User: The target is a DUF2958 domain-containing protein from a Cryomorphaceae bacterium, possibly just one domain of it, and the binder is a nanobody.

Target sequence: MKLLTPELQQRFDEVGDQAEKPDPLVIAKFFDPVGSAIWYATRYNPDNNQCYGYITVKGYNDWGYFSMKALQNIKRPLAMSIKRDLSFREKPMSEAVPALKPQIRETQLQRARKETEKEHEPER

Starting nanobody: QVQLQESGGGLVQPGGSLRLSCAASGTDFLTFIAGWYRQAPGKERELVASIVLRRNTKYAESVEGRFTISRDNVKNTLYLQMNSLKPEDTAMYYCRDYLTDSWGQGTQVTVSS

Folding the sequences together gives this model.
């Protein structure tokens, strides 16, 4: 299965950079069909063929970069490969991974405080 | 299928260094997410360090700045460079491939005068 299709790459381009968003839109979900690993992709950089998102697997759950070439080339038993969840619909990370809601809420609060501080600063 | 084998453990004095290796046989199982765990007698196994691909690393607070996780995808080998070793680092060290949830048999590290 081709993971990074032209249509998916176009969708990443349309959404653009989400680095400043505390609750970014999850555009695609990839998974190991014979294991527990899931990749929630929020952005893609064509210059280095990397996504950024959230990675879940037994004993490891964290944000990170992952190479689409590396993901495409992972080989699993019975000639299985990593799959894209074609039933997945775009949604905020807090909905895709409910366990992240407390962390995302704290980041949202910190951002709101910084925006209030900026509103009281003179423009330059 | 996948077999993980640790090596490089031993007896070392406080302040010394060791380099642990974990070789995988059969397939390229250490290419995505891998890690080192340790277990001292009577304690639960704890995460020491993990790596995603080549650069996305995470460390236990107790080892940060002293230990470095790395890997060689050509040799399909995971490494743990352990510097400034302390008696508290004494444990059986295990490597893990997260994708397959596979563990090695362990290598003993003993830090003692």
């Amino acid at each position: 299965m081709k993971l990074l299709t032209p249509e998916l790459q176009q969708r990443f381009d349309e959404v653009g950079d989400q680095a400043e968003k505390p609750d970014p839109l999850v555009i695609a979900k990839f998974f190991d069909p014979v294991g527990s690993a899931i990749w929630y992709a929020t952005r893609y950089n064509p210059d280095n063929n990397q996504c950024y998102g959230y990675i879940t697997v037994k004993g490891y759950n964290d944000w990170g970069y992952f190479s689409m070439k590396a993901l495409q080339n992972i080989k699993r038993p019975l000639a299985m490969s990593i799959k894209r969840d074609l039933s997945f619909r775009e949604k905020p990370m807090s909905e895709a991974v409910p366990a992240l809601k407390p962390q995302i809420r704290e980041t949202q609060l910190q951002r709101a405080r910084k925006e209030t501080e900026k509103e009281h600063e003179p423009e330059r | 299928q996948v077999q993980l084998q640790e090596s490089g453990g031993g007896l070392v004095q406080p302040g010394g260094s060791l380099r642990l290796s974990c070789a995988a046989s059969g397939t390229d199982f250490l290419t995505f997410i891998a890690g080192w765990y340790r277990q001292a007698p009577g304690k639960e196994r704890e995460l020491v360090a993990s790596i995603v691909l080549r650069r996305n690393t995470k460390y236990a607070e107790s080892v940060e700045g002293r230990f470095t996780i790395s890997r060689d995808n050509v040799k399909n080998t995971l490494y743990l460079q352990m510097n400034s070793l302390k008696p508290e680092d004494t444990a059986m060290y295990y490597c893990r491939d997260y994708l397959t949830d596979s563990w090695g048999q362990g290598t003993q590290v003993t830090v003692s005068s």

Where is the site?

Advisor: It spans target strand residues including Trp39, Ile55, Val57, Tyr60, Asp62, Trp63 and Tyr65, with loop residues such as Lys58, Gly59, Ile74 and Arg76. Numbering is sequential along each chain, with no antibody scheme. All structures and binding outcomes here are computed rather than measured. Each variant is compared with the template, the best design so far, and mutations always refer to the binder.

User: Is the Val52Thr+Tyr98Phe variant predicted to bind less well than the template?

Advisor: Yes, weaker binding is predicted. In the template, Val52 in CDR2 rests against target Tyr60, and Tyr98 in CDR3 lies across target Val57, Gly59 and Tyr60. The variant adds a hydroxyl at 52 and removes one at 98. It has no reliable pose, and either change could be responsible.

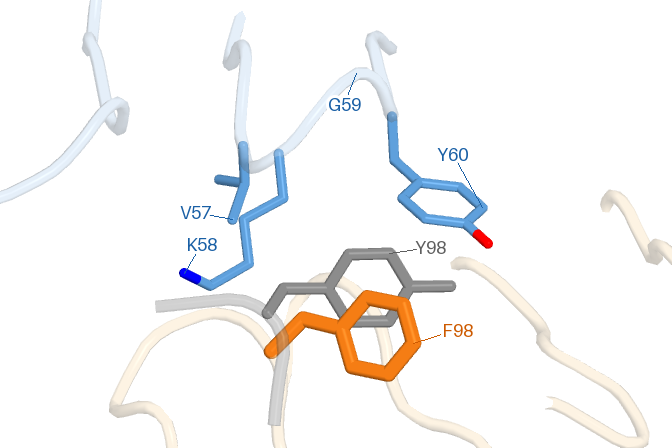
Tyr98Phe near target Val57, Lys58, Gly59 and Tyr60, with the old side chain gray, the new one orange and target residues blue. Only one of the repeated predictions is pictured each time, with dashes for its possible hydrogen bonds; the description keeps to bonds found in a majority of the models.

User: Evaluate Arg96Ile: better binder, worse binder, or equivalent?

Advisor: Worse binder, by prediction. Arg96 in CDR3 hydrogen-bonds to the backbone of target Lys58. Isoleucine is shorter and has no side-chain donor, which may explain why the variant finds no convincing placement.

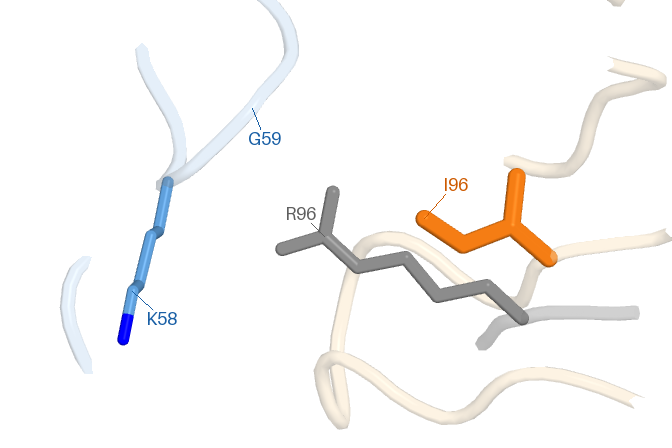
Arg96Ile beside target Lys58 and Gly59.

User: Weaker or stronger: the binder with Phe32Leu+Tyr98Ile?

Advisor: Weaker, as modelled. Phe32 in CDR1 sits against target Trp39, Ile55 and Ile74, while Tyr98 covers the target's Val57 to Tyr60 stretch. Both replacements are hydrophobic but lack a broad, flat ring. The pose becomes uncertain, hinting that shape matters at one or both positions.

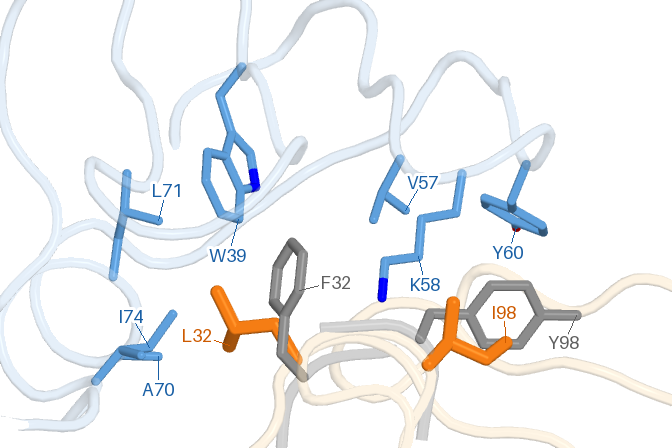
Phe32Leu+Tyr98Ile among target Trp39, Val57, Tyr60 and Ile74.

User: Val52Gln: good idea or bad idea for binding?

Advisor: Good idea; predicted affinity rises. Valine only leans on target Tyr60. Glutamine keeps that contact and hydrogen-bonds to both Tyr60 and the backbone of target Trp63, so its longer reach and amide tip seem to suit this strand. Binder Phe32 also picks up target Val57. This variant becomes the template.

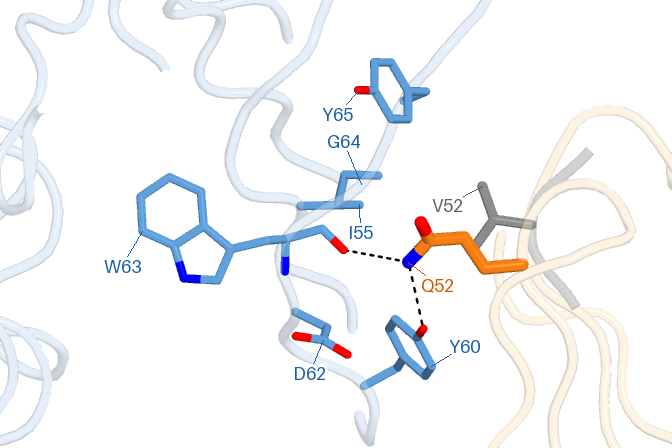
Val52Gln with target Tyr60, Asp62, Trp63 and Tyr65.

User: Tell me what Thr31Gln does to affinity for the target.

Advisor: It raises the computed affinity. Thr31 in CDR1 only grazes target Ile74, whereas glutamine settles against it. The extra length probably lets it cover more of that hydrophobic side chain. The template now carries Gln31 and Gln52.

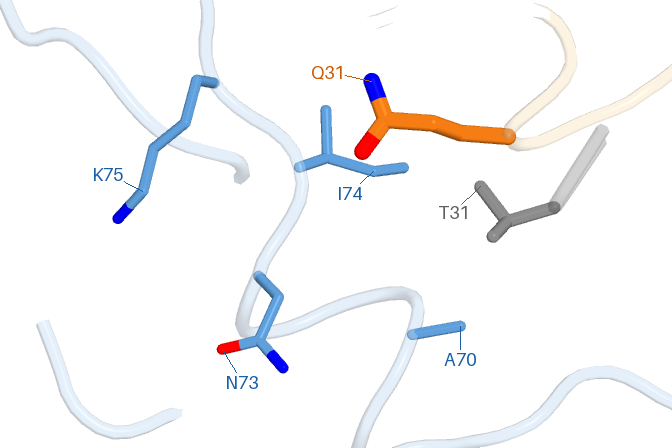
Thr31Gln near target Asn73, Ile74 and Lys75.

User: Would one expect Phe29Ser to weaken binding?

Advisor: Yes, much weaker binding is expected. Neither residue at this CDR1 position touches the target consistently, so direct contacts don't explain the drop. Binder Phe32 does lose target Val57. One possibility is that Phe29 supports the loop's shape from within, which a small polar serine cannot do.

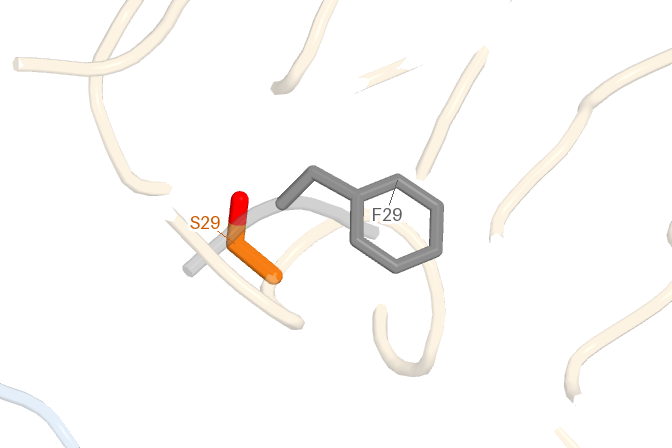
Phe29Ser, with the old binder laid onto the new pose and no target residue close enough to draw.

User: Evaluate Ile33Ala+Gln52Phe: better, worse, or equivalent?

Advisor: Worse, in the predictions. Ile33 in CDR1 touches target Tyr60, while alanine meets Val57. Phe52 spreads over target Ile55, Val57, Tyr60, Asn61 and Asp62, but cannot make glutamine's hydrogen bond to Tyr60.

The pose shifts. Binder Tyr98 gains a hydrogen bond to target Tyr60, but Phe32 trades target Ile55 and Val57 for Ile74, and Arg96 loses its backbone bond. The new packing apparently fails to repay the disruption, though the two mutations can't be separated.

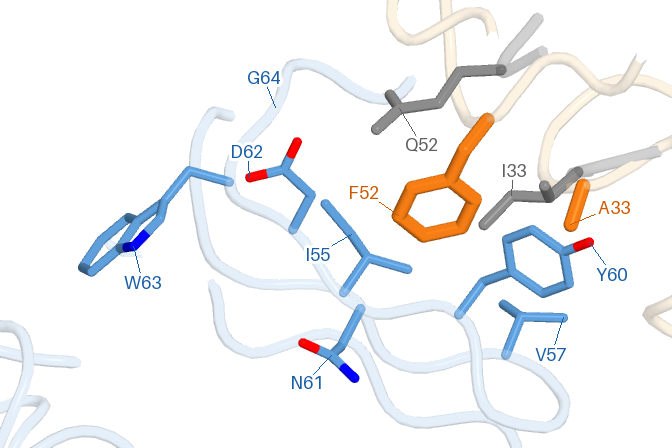
Ile33Ala+Gln52Phe around target Ile55, Val57, Tyr60 and Asp62.

User: Weaker or stronger: the binder with Lys58His?

Advisor: Neither; predicted binding is about the same. The binder's own Lys58, in CDR2, lies against target Tyr60 and Asp62 and forms a salt bridge with the latter. Histidine, shorter and mostly uncharged, holds no lasting contact. Elsewhere, binder Leu99 gains target Asp32 and Gln52 stops packing against target Tyr60. The salt bridge seems dispensable here, and the template keeps lysine.

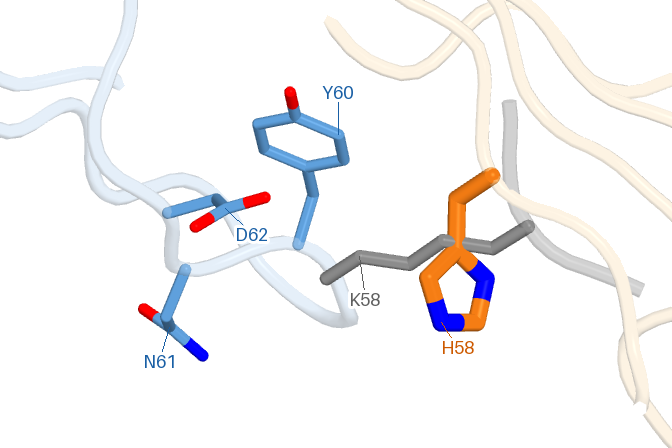
Lys58His near target Tyr60, Asn61 and Asp62.

User: Is Phe32Pro a good idea or a bad one for binding?

Advisor: A bad idea; modelled binding drops. In this template, Phe32 fills a hydrophobic patch of target Ala37, Trp39, Ile55 and Val57. Proline loses steady contact with all of it, probably for lack of reach, and may also constrain the loop. Binder Gln52 gives up its hydrogen bond to target Tyr60, finding Ile55 and the Tyr65 backbone instead.

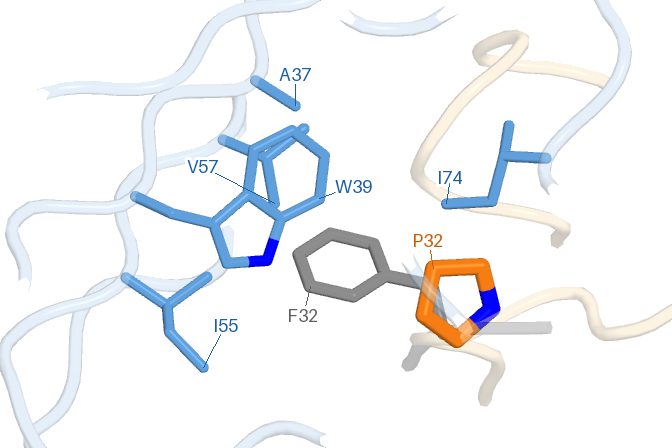
Phe32Pro facing target Ala37, Trp39, Ile55 and Val57.

User: Tell me what Gln31Asp+Tyr98Ser does to affinity.

Advisor: It lowers predicted affinity sharply. Aspartate puts a short, charged group where Gln31 meets target Ile74, and serine removes the ring lying on target Val57, Gly59 and Tyr60. Both plausibly sacrifice packing, but with no trustworthy pose their shares are unclear.

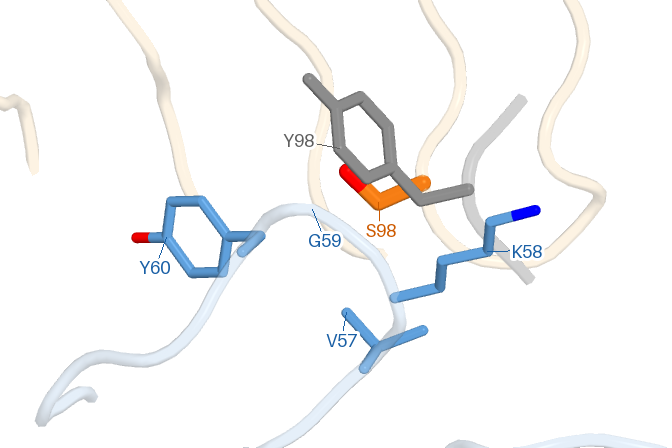
Tyr98Ser beside target Val57, Lys58, Gly59 and Tyr60.

User: Is the Ile33Phe+Arg54Tyr variant expected to bind less well?

Advisor: Yes, weaker binding is predicted. Phe33 keeps isoleucine's contact with target Tyr60 and adds Ile55 and Val57, while neighboring binder Phe32 loses Val57. At position 54 in CDR2, arginine and tyrosine both merely brush target Gln50. The adjacent rings may compete for space, although Tyr54 could also contribute to the loss.

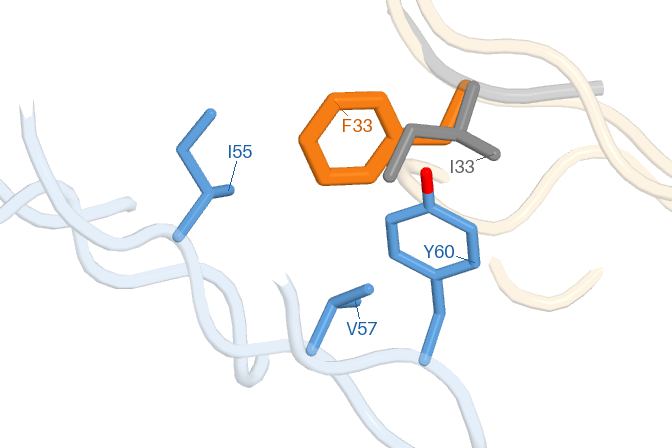
Ile33Phe with target Ile55, Val57 and Tyr60.

User: Evaluate Phe32Asp+Thr100Ile: better, worse, or equivalent?

Advisor: A worse binder, as computed. The new aspartate hydrogen-bonds to target Trp39 and touches Ile74, but gives up the ring's packing on the hydrophobic patch. Position 100 in CDR3 hardly reaches target Arg76 with either residue. Binder Leu99 gains target Trp39, and Gln52 exchanges its bond to target Tyr60 for contact with Ile55. A charge replacing the ring is the likelier cause, though it isn't tested alone.

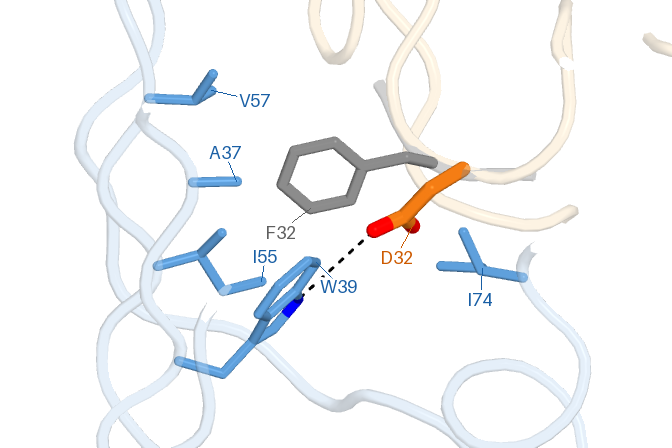
Phe32Asp among target Ala37, Trp39, Ile55, Val57 and Ile74.

User: Weaker or stronger: the binder with Tyr98Gly?

Advisor: Far weaker, by prediction. Glycine leaves no side chain to cover target Val57, Gly59 and Tyr60, and may loosen CDR3. No dependable pose emerges. As a single mutation, this shows that the modelled interface relies heavily on Tyr98.

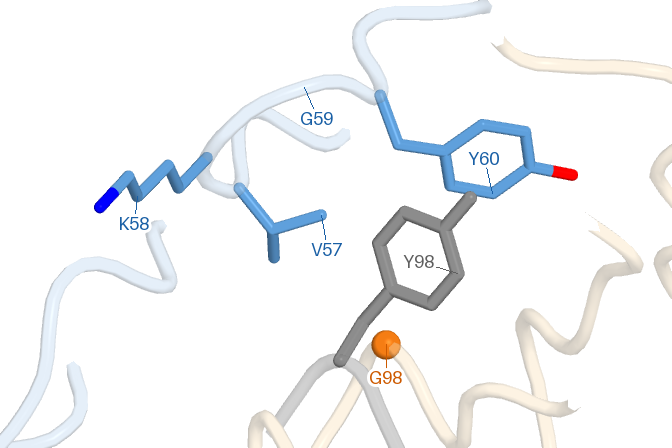
Tyr98Gly next to target Val57, Lys58, Gly59 and Tyr60.

User: Tyr98Asp: good idea or bad idea?

Advisor: Bad idea; computed binding falls steeply, and the placement is again uncertain. Target Lys58 is nearby, but tyrosine's actual partners are the uncharged Val57, Gly59 and Tyr60. A small carboxylate probably covers them poorly and is costly to take out of water.

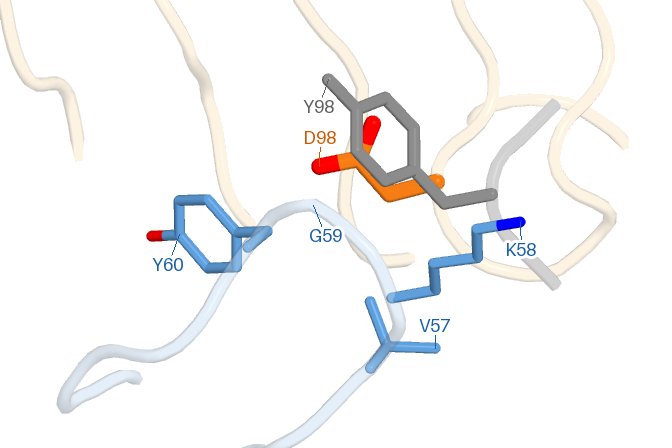
Tyr98Asp by target Val57, Lys58, Gly59 and Tyr60.

User: Tell me what Leu99Arg does to affinity.

Advisor: It greatly lowers the expected affinity. Leu99 in CDR3 rests against target Arg76. Arginine would bring extra length and a like charge to that spot, so crowding or repulsion is plausible, but the pose is too uncertain to confirm either.

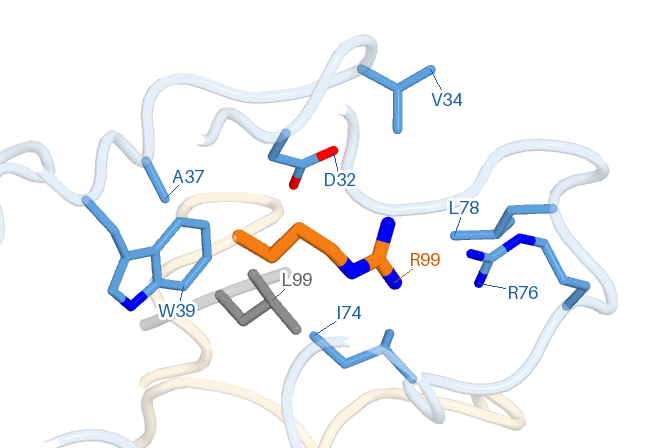
Leu99Arg near target Asp32, Trp39, Ile74 and Arg76.

User: Is Asn56Leu+Leu99Tyr predicted to bind less well than the template?

Advisor: Yes, far weaker binding is expected. Asn56 in CDR2 hydrogen-bonds to the backbone of target Trp63, which leucine's side chain cannot do. Tyrosine may be too bulky where Leu99 meets target Arg76. The variant has no credible pose, and either mutation could account for that.

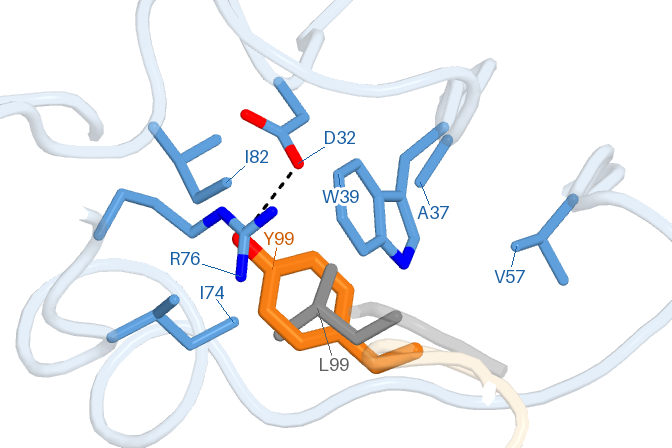
Leu99Tyr near target Asp32, Trp39, Ile74 and Arg76.

User: Evaluate Arg54Glu+Lys58Arg: better, worse, or equivalent?

Advisor: Better, in the predictions, and it becomes the template. Arg54 only skims target Gln50, and Glu54 has no persistent contact. Binder Arg58 keeps lysine's salt bridge with target Asp62 and adds a hydrogen bond to the Trp63 backbone. Binder Gln52 leaves target Tyr60 for the Tyr65 backbone, and Phe32 loses target Val57.

Arginine's broad tip can serve two partners at once, which may explain the gain. However, the charge reversal at 54 could also matter, and neither mutation is tested alone.

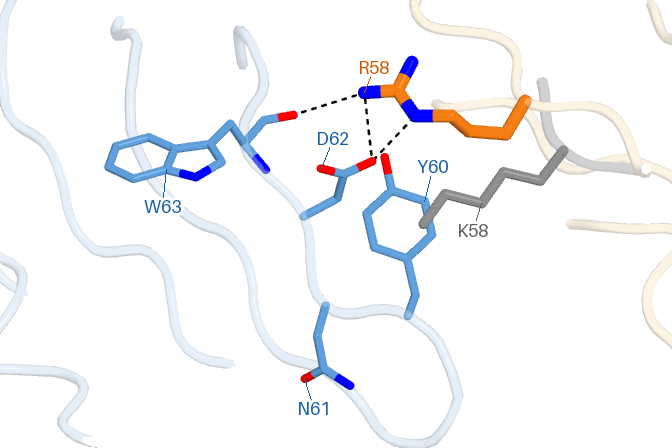
Lys58Arg with target Tyr60, Asp62 and Trp63.

User: Which design is best overall?

Advisor: The one carrying Thr31Gln+Val52Gln+Arg54Glu+Lys58Arg. It is predicted to bind far better than the starting nanobody, with moderate confidence in the modelled interface.

Final sequence: QVQLQESGGGLVQPGGSLRLSCAASGTDFLQFIAGWYRQAPGKERELVASIQLERNTRYAESVEGRFTISRDNVKNTLYLQMNSLKPEDTAMYYCRDYLTDSWGQGTQVTVSS

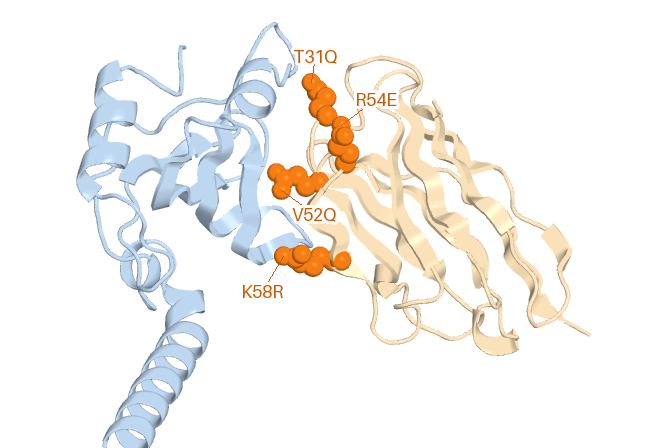
The whole final complex, with the target pale blue, the binder pale orange and side chains that differ from the start as orange spheres.

User: What does this target want from a binder?

Advisor: The predictions favor a hydrophobic center with polar contacts around it. Binder Phe32 lays a ring on target Trp39 and Ile55, and Tyr98 lays another across target Val57, Gly59 and Tyr60. Medium-sized aliphatic side chains complete the center, with Ile33 on target Tyr60 and Leu99 on target Ile74 and Arg76.

Around it, they favor side chains that reach the target's backbone. Binder Gln31 packs on target Ile74 and bonds to the Lys75 backbone, while Gln52 and Asn56 bond to that of target Tyr65. Binder Arg58 engages target Asp62 and the Trp63 backbone, although histidine there is about as good as lysine. Target Lys58 offers its backbone to binder Arg96 and its charge to binder Asp101.

The predictions argue against shrinking or charging Tyr98, removing the ring at 32, replacing Arg96 with isoleucine, or putting arginine at 99. Added rings at 33, 52 and 99 also fare poorly, though only paired mutations test them. The predictions also favor keeping Phe29, which appears to matter even without a steady contact to the target.